Mutating an antibody Fv against the transcriptional regulator YhcF

The target is YhcF, a GntR-family DNA-binding regulator from Oceanotoga: MIKIKINYSSNTPLFIQIAQAIEDDIISGIYKEDEMIISTTQLSKLLNINPTTAVKAVGLLNEENILYKKRGVGMFVSKGALEIIMEKRKNEFFNKKVKEFLDEAFKIGLNTNQIIEILRKESENRK

The starting Fv, with VH and VL each numbered sequentially, is: VH: QVQLVQSGAEVRKPGASVKVSCKASGDGFDYYTISWVRQAPGQGLEWMGGINLYFGKINYAQAFQGRVTITANESTSTAYMELSSLRSEDTAIYYCARSAVFTYYSRYWGAGTLVTVSS VL: DIQMTQSPSTLSASIGDRVTITCRASEGISSYLAWYQQKPGKAPKLLIYKASRLQSGAPSRFSGSGSGTDFTLTISSLQPDDFATYYCQQTYKLPLTFGGGTKLEIK

All structures and binding outcomes here are computed predictions, and none has been measured in an assay.

The VL Lys50→Tyr/Arg53→Tyr variant looks like a step backward in predicted binding. In the starting CDR-L2, Lys50 forms salt bridges with target Glu83 and Glu87, while Arg53 pairs with Glu83 and hydrogen-bonds to the backbone of Gly80. The variant cannot be placed reliably on the target, plausibly because no positive charge remains to meet these glutamates.

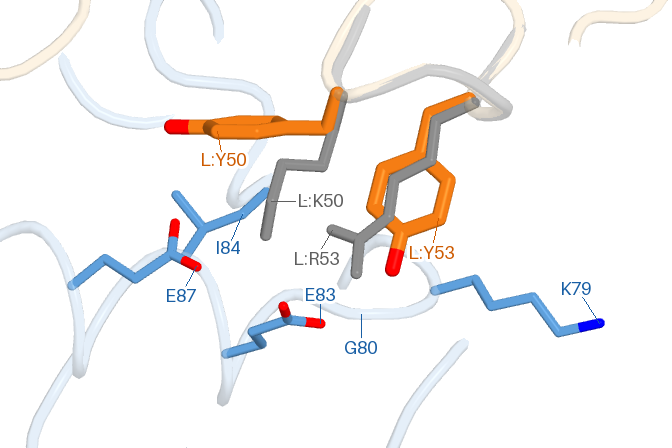
VL Lys50→Tyr/Arg53→Tyr overlaid on the earlier pose near target Gly80, Glu83 and Glu87, with old side chains gray, new ones orange and target residues blue. Here and below, any dashes link polar atoms that lie close in one sampled model; some don't hold up in repeat predictions, and the text doesn't count them.

The VH Phe55→Ser variant, also built from the starting design, is predicted to be the weaker binder. Phe55, in CDR-H2, rests against target Lys96. A small polar serine probably covers little of that long side chain, although the variant's position is too uncertain to show this.

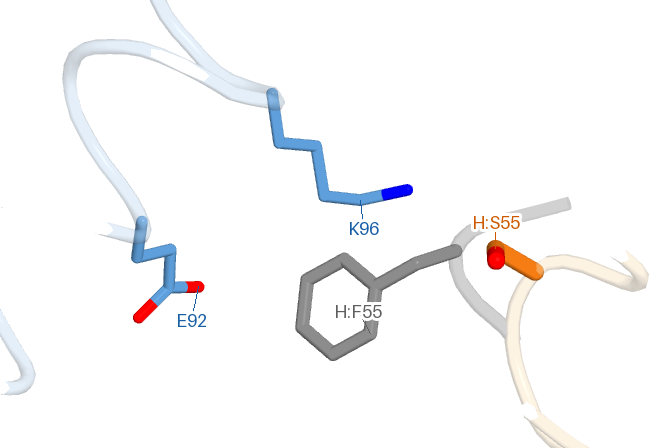
VH Phe55→Ser overlaid on the earlier pose near target Glu92 and Lys96.

The computed verdict on VH Tyr32→Leu/Ser99→Ile is reduced binding. Tyr32, in CDR-H1, lies against target Leu60 and Glu63, and Ser99 only grazes Glu63. No dependable binding geometry emerges, and either the lost ring or the added bulk at 99 could be responsible.

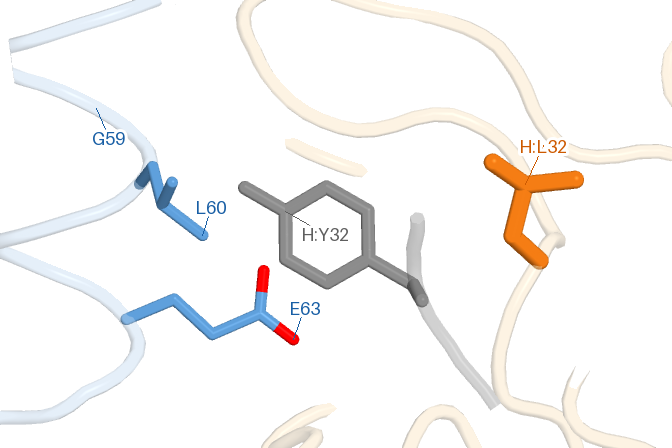
VH Tyr32→Leu overlaid on the earlier pose near target Leu60 and Glu63.

Tested alone, VL Arg53→Tyr is expected to come out ahead of the starting design. The tyrosine gives up the salt bridge to target Glu83 and the backbone bond to Gly80, but lies against Lys79 and Gly80 and hydrogen-bonds to Glu83. VL Lys50 gains contact with target Ile84, while VH Arg107 loses a bond to target Asn65. This site appears to prefer a ring to a charge, which points to the loss of Lys50 as the problem in the first variant. Tyr53 is carried forward.

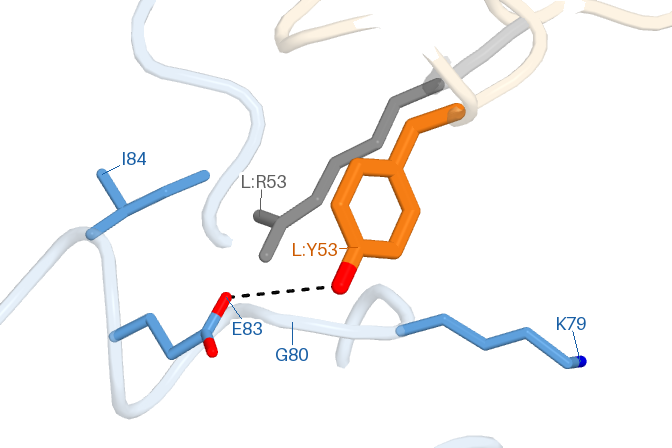
VL Arg53→Tyr beside target Lys79, Gly80, Glu83 and Ile84.

With VH Tyr31→Ile/Tyr54→Phe, the predicted hold on the target loosens greatly. In the best design so far, Tyr31 sits against target Phe15, and Tyr54 has no persistent partner. The variant has no well-defined placement. Losing the aromatic pairing may matter, but the two mutations cannot be judged separately.

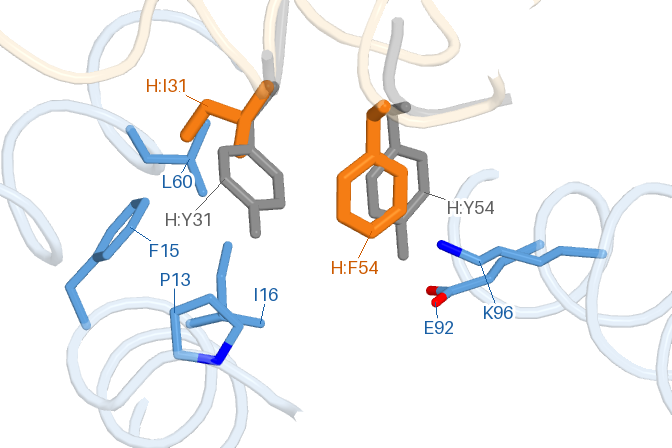
VH Tyr31→Ile/Tyr54→Phe overlaid on the earlier pose near target Phe15, Ile16, Glu92 and Lys96.

The VH Ala100→Tyr/VL Tyr49→Asn variant looks like a large step backward in the prediction. Ala100, in CDR-H3, fits against target Glu64, and the framework residue Tyr49 against target Asn65. The new arrangement is unresolved, so crowding at the first site and lost surface at the second both remain possible causes.

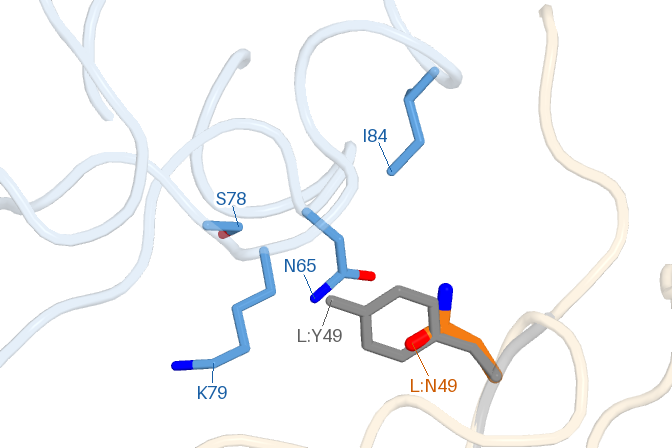
VL Tyr49→Asn overlaid on the earlier pose near target Asn65, Lys79 and Ile84.

The VH Phe55→Val/Tyr105→Arg variant is predicted to be neither stronger nor weaker than the best design so far. Phe55 now only brushes target Lys96, and valine just as lightly brushes Asn95. Arg105 keeps the tyrosine's hydrogen bond to target Asn65, trading its packing there for a bond to the Glu64 backbone. Target Glu83 gains a salt bridge from VL Lys50 but loses its bond to VL Tyr53. The gains and losses may cancel, and neither mutation is kept.

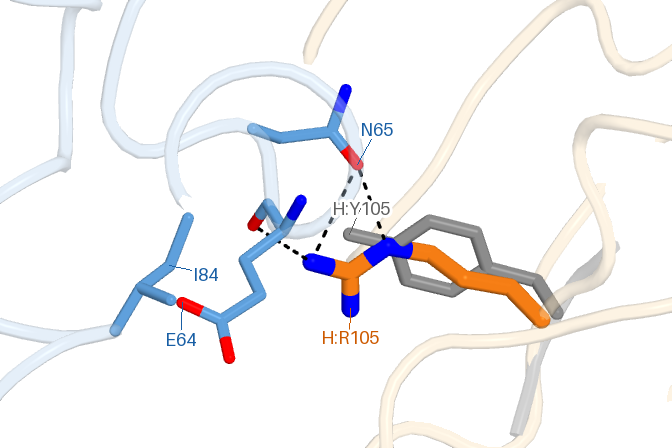
VH Tyr105→Arg beside target Glu64, Asn65 and Ile84.

For VL Ser56→Val, the predicted verdict is reduced binding. Ser56, in CDR-L2, makes only glancing contact with target Lys69, and the valine variant cannot be positioned with confidence. So faint a contact does not explain the result.

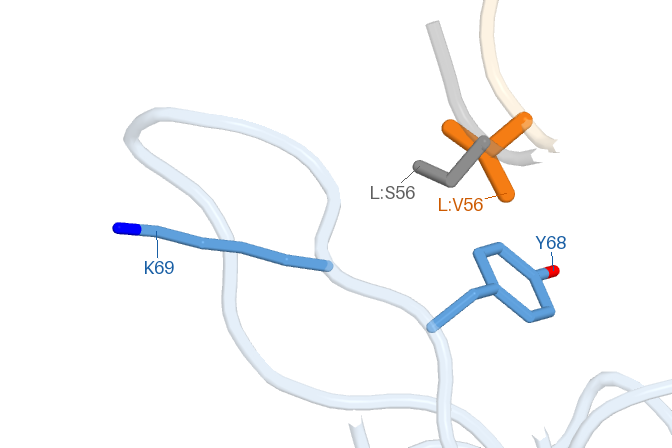
VL Ser56→Val near target Tyr68 and Lys69.

VH Tyr108→Gly is expected to fall far behind the best design so far. Tyr108 leans on target Glu63, which is also the salt-bridge partner of VH Arg98. Glycine removes the side chain and frees the backbone, so it may both uncover this contact and loosen CDR-H3. No trustworthy model of the complex results.

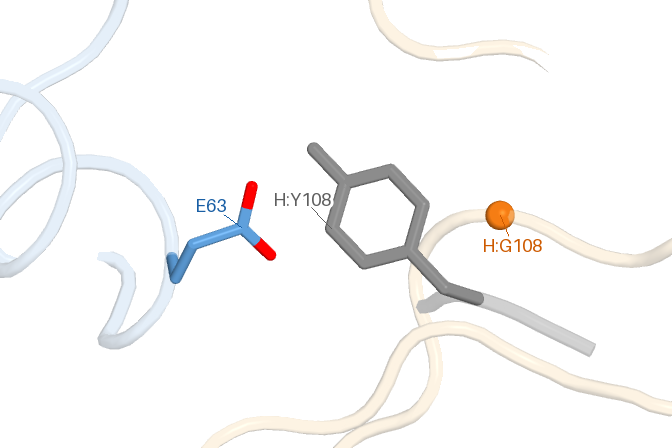
VH Tyr108→Gly near target Glu63.

With VH Phe102→Tyr/Thr103→Gln, the modelled hold on the target tightens. Phe102 lies against target Lys88, Asn91 and Glu92. Tyrosine keeps the first two, reaches Ile84 and Glu64, and hydrogen-bonds to Glu64. Gln103 retains the threonine's contact with that glutamate and adds a bond to its backbone. Elsewhere, VH Asp27 gains a salt bridge to target Lys56 and VH Lys57 a bond to target Asn95, while VH Tyr105 loses its bond to target Asn65. Supplying donors to Glu64 probably helps, though neither mutation can be credited alone. Both are carried forward.

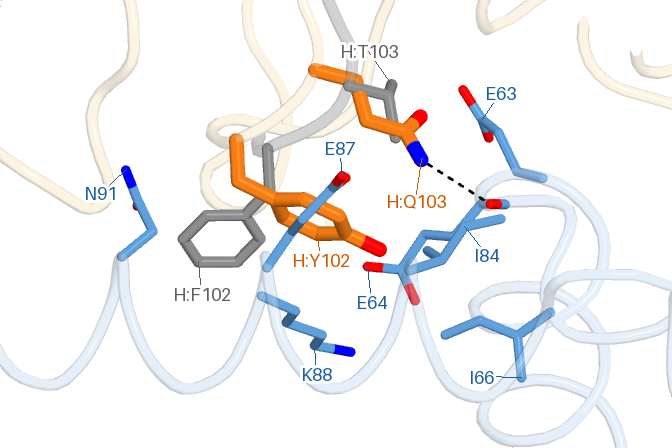
VH Phe102→Tyr/Thr103→Gln among target Glu64, Ile84, Lys88 and Asn91.

The VH Phe55→Tyr variant looks like an improvement in predicted binding. In the best design so far, Phe55 contacts target Asn91, Asn95 and Lys96. Tyrosine stays against both asparagines, leaves the lysine, and hydrogen-bonds to Asn91 and Glu92. Since the side chains differ by only a hydroxyl, these bonds are the likely source of the gain. Tyr55 is kept.

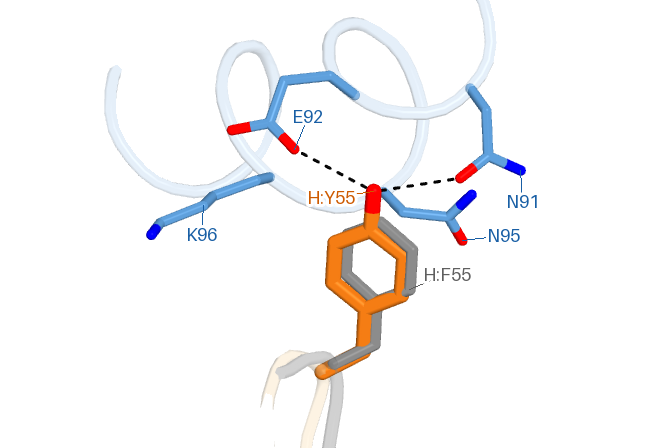
VH Phe55→Tyr beside target Asn91, Glu92, Asn95 and Lys96.

The VH Tyr55→Phe/VL Tyr53→Phe variant, built from that design, is predicted to be the weaker binder. Both rings stay in contact, VL Phe53 with target Lys79 and Gly80 and VH Phe55 with the stretch from Asn91 to Lys96, but the hydrogen bonds to Asn91 and Glu92 disappear. This agrees with the preceding variant and says little about the VL hydroxyl by itself.

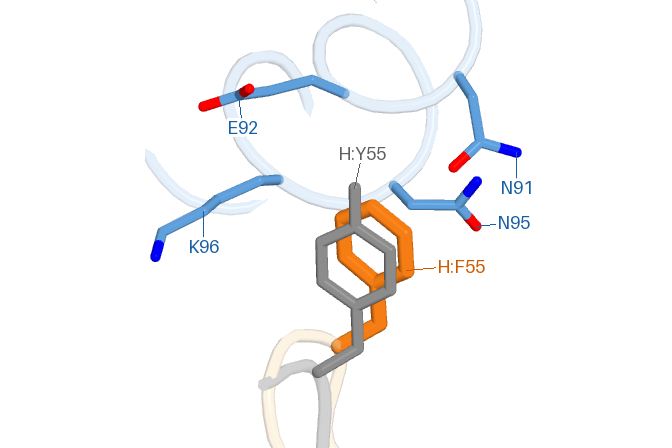
VH Tyr55→Phe beside target Asn91, Glu92, Asn95 and Lys96.

The computed verdict on VH Phe29→Leu/Tyr105→Pro is greatly reduced binding. Neither residue at 29 touches the target consistently, and proline loses only the slight contact of Tyr105 with target Glu64 and Asn65. Farther away, hydrogen bonds from VH Tyr32 to target Glu63 and from VH Tyr55 to target Asn91 are lost. The damage may therefore be indirect, with altered packing beneath CDR-H1 or proline's rigid backbone reshaping a loop.

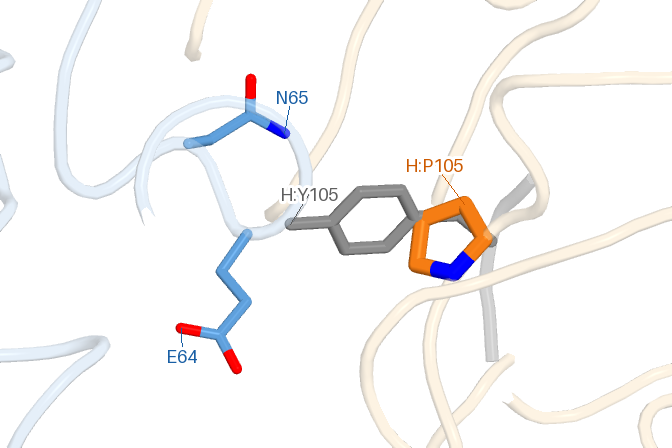
VH Tyr105→Pro near target Glu64 and Asn65.

VH Gly28→Leu/Tyr32→Phe is expected to come out ahead of the best design so far. Gly28 has no lasting contact, whereas leucine reaches target Phe15, Lys56 and Leu60. Phe32 gives up the tyrosine's hydrogen bond to target Glu63 but remains against Leu60 and Glu63 and adds Glu64. VH Arg107 also recovers its bond to target Asn65. Fuller coverage of the hydrophobic patch plausibly outweighs the lost hydroxyl, although the individual contributions are unknown. Both mutations are retained.

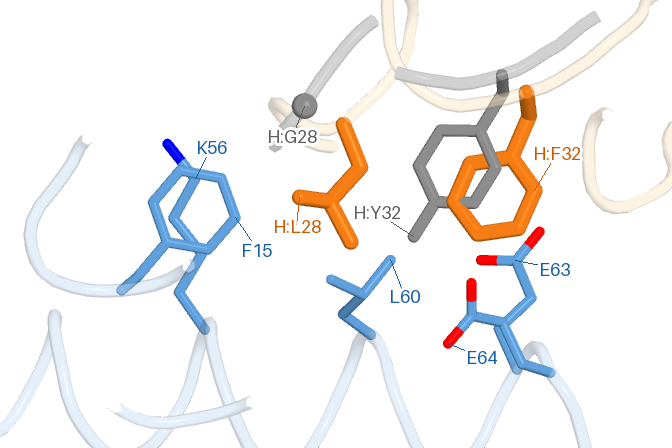
VH Gly28→Leu/Tyr32→Phe beside target Phe15, Lys56, Leu60 and Glu63.

With VH Lys57→Ile/VL Tyr49→Leu, the predicted hold loosens sharply. Lys57 hydrogen-bonds to target Asn95, despite lying near the like charge of target Lys99. Isoleucine removes that repulsion but makes no stable contact. Leu49 still meets target Asn65, yet VH Arg107 loses its bond to that residue. The lost bonds may explain the decline. Both variants that replace Tyr49 fare much worse, but each carries a second mutation.

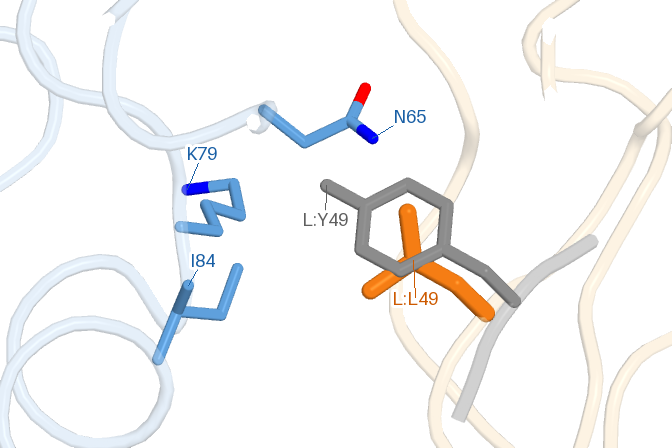
VL Tyr49→Leu beside target Asn65, Lys79 and Ile84.

The best design overall carries VH Gly28→Leu/Tyr32→Phe/Phe55→Tyr/Phe102→Tyr/Thr103→Gln and VL Arg53→Tyr. It has a confidently modelled interface and is predicted to bind far better than the starting Fv.

Its sequence is: VH: QVQLVQSGAEVRKPGASVKVSCKASGDLFDYFTISWVRQAPGQGLEWMGGINLYYGKINYAQAFQGRVTITANESTSTAYMELSSLRSEDTAIYYCARSAVYQYYSRYWGAGTLVTVSS VL: DIQMTQSPSTLSASIGDRVTITCRASEGISSYLAWYQQKPGKAPKLLIYKASYLQSGAPSRFSGSGSGTDFTLTISSLQPDDFATYYCQQTYKLPLTFGGGTKLEIK

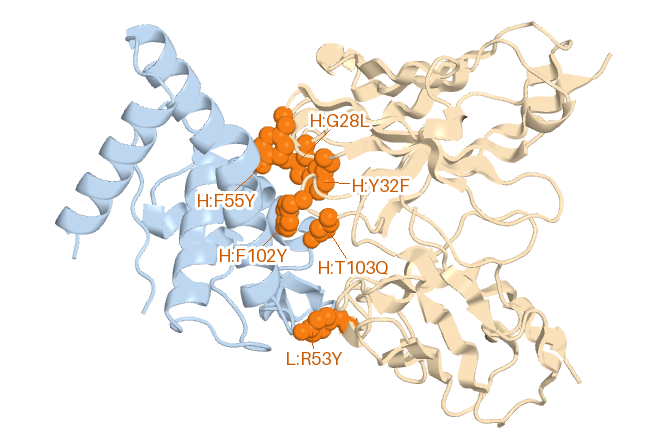
The final complex, with the target pale blue, the Fv pale orange and side chains that differ from the start as orange spheres.

Against this target, the predictions favor nonpolar and aromatic side chains over Phe15, Ile16 and Leu60, supplied by VH Leu28, Tyr31 and Phe32, with VH Asp27 pairing with the nearby target Lys56. The target stretch from Asn62 to Asn65 suits positive charge and hydrogen-bond donors, from VH Arg98, Tyr102, Gln103 and Arg107 and VL Gln55, flanked by the rings of VH Tyr108 and VL Tyr49. Target Glu83 and Glu87 favor a cation at VL 50, with tyrosines at VL 32 and 53 alongside. Around target Asn91, Glu92 and Asn95, the preferred partners are VH Tyr54, Tyr55 and Lys57. The two single mutations that improve predicted binding both introduce a tyrosine that packs and hydrogen-bonds at once.

The predictions argue against neutralizing both CDR-L2 charges, stripping the side chain from VH 108, or placing serine at VH 55 or valine at VL 56. With less certainty, because the mutations come in pairs, they also disfavor proline at VH 105, bulk at VH 99 or 100, and loss of VH Lys57 or of the rings at VH 29, 31 and 32 and VL 49.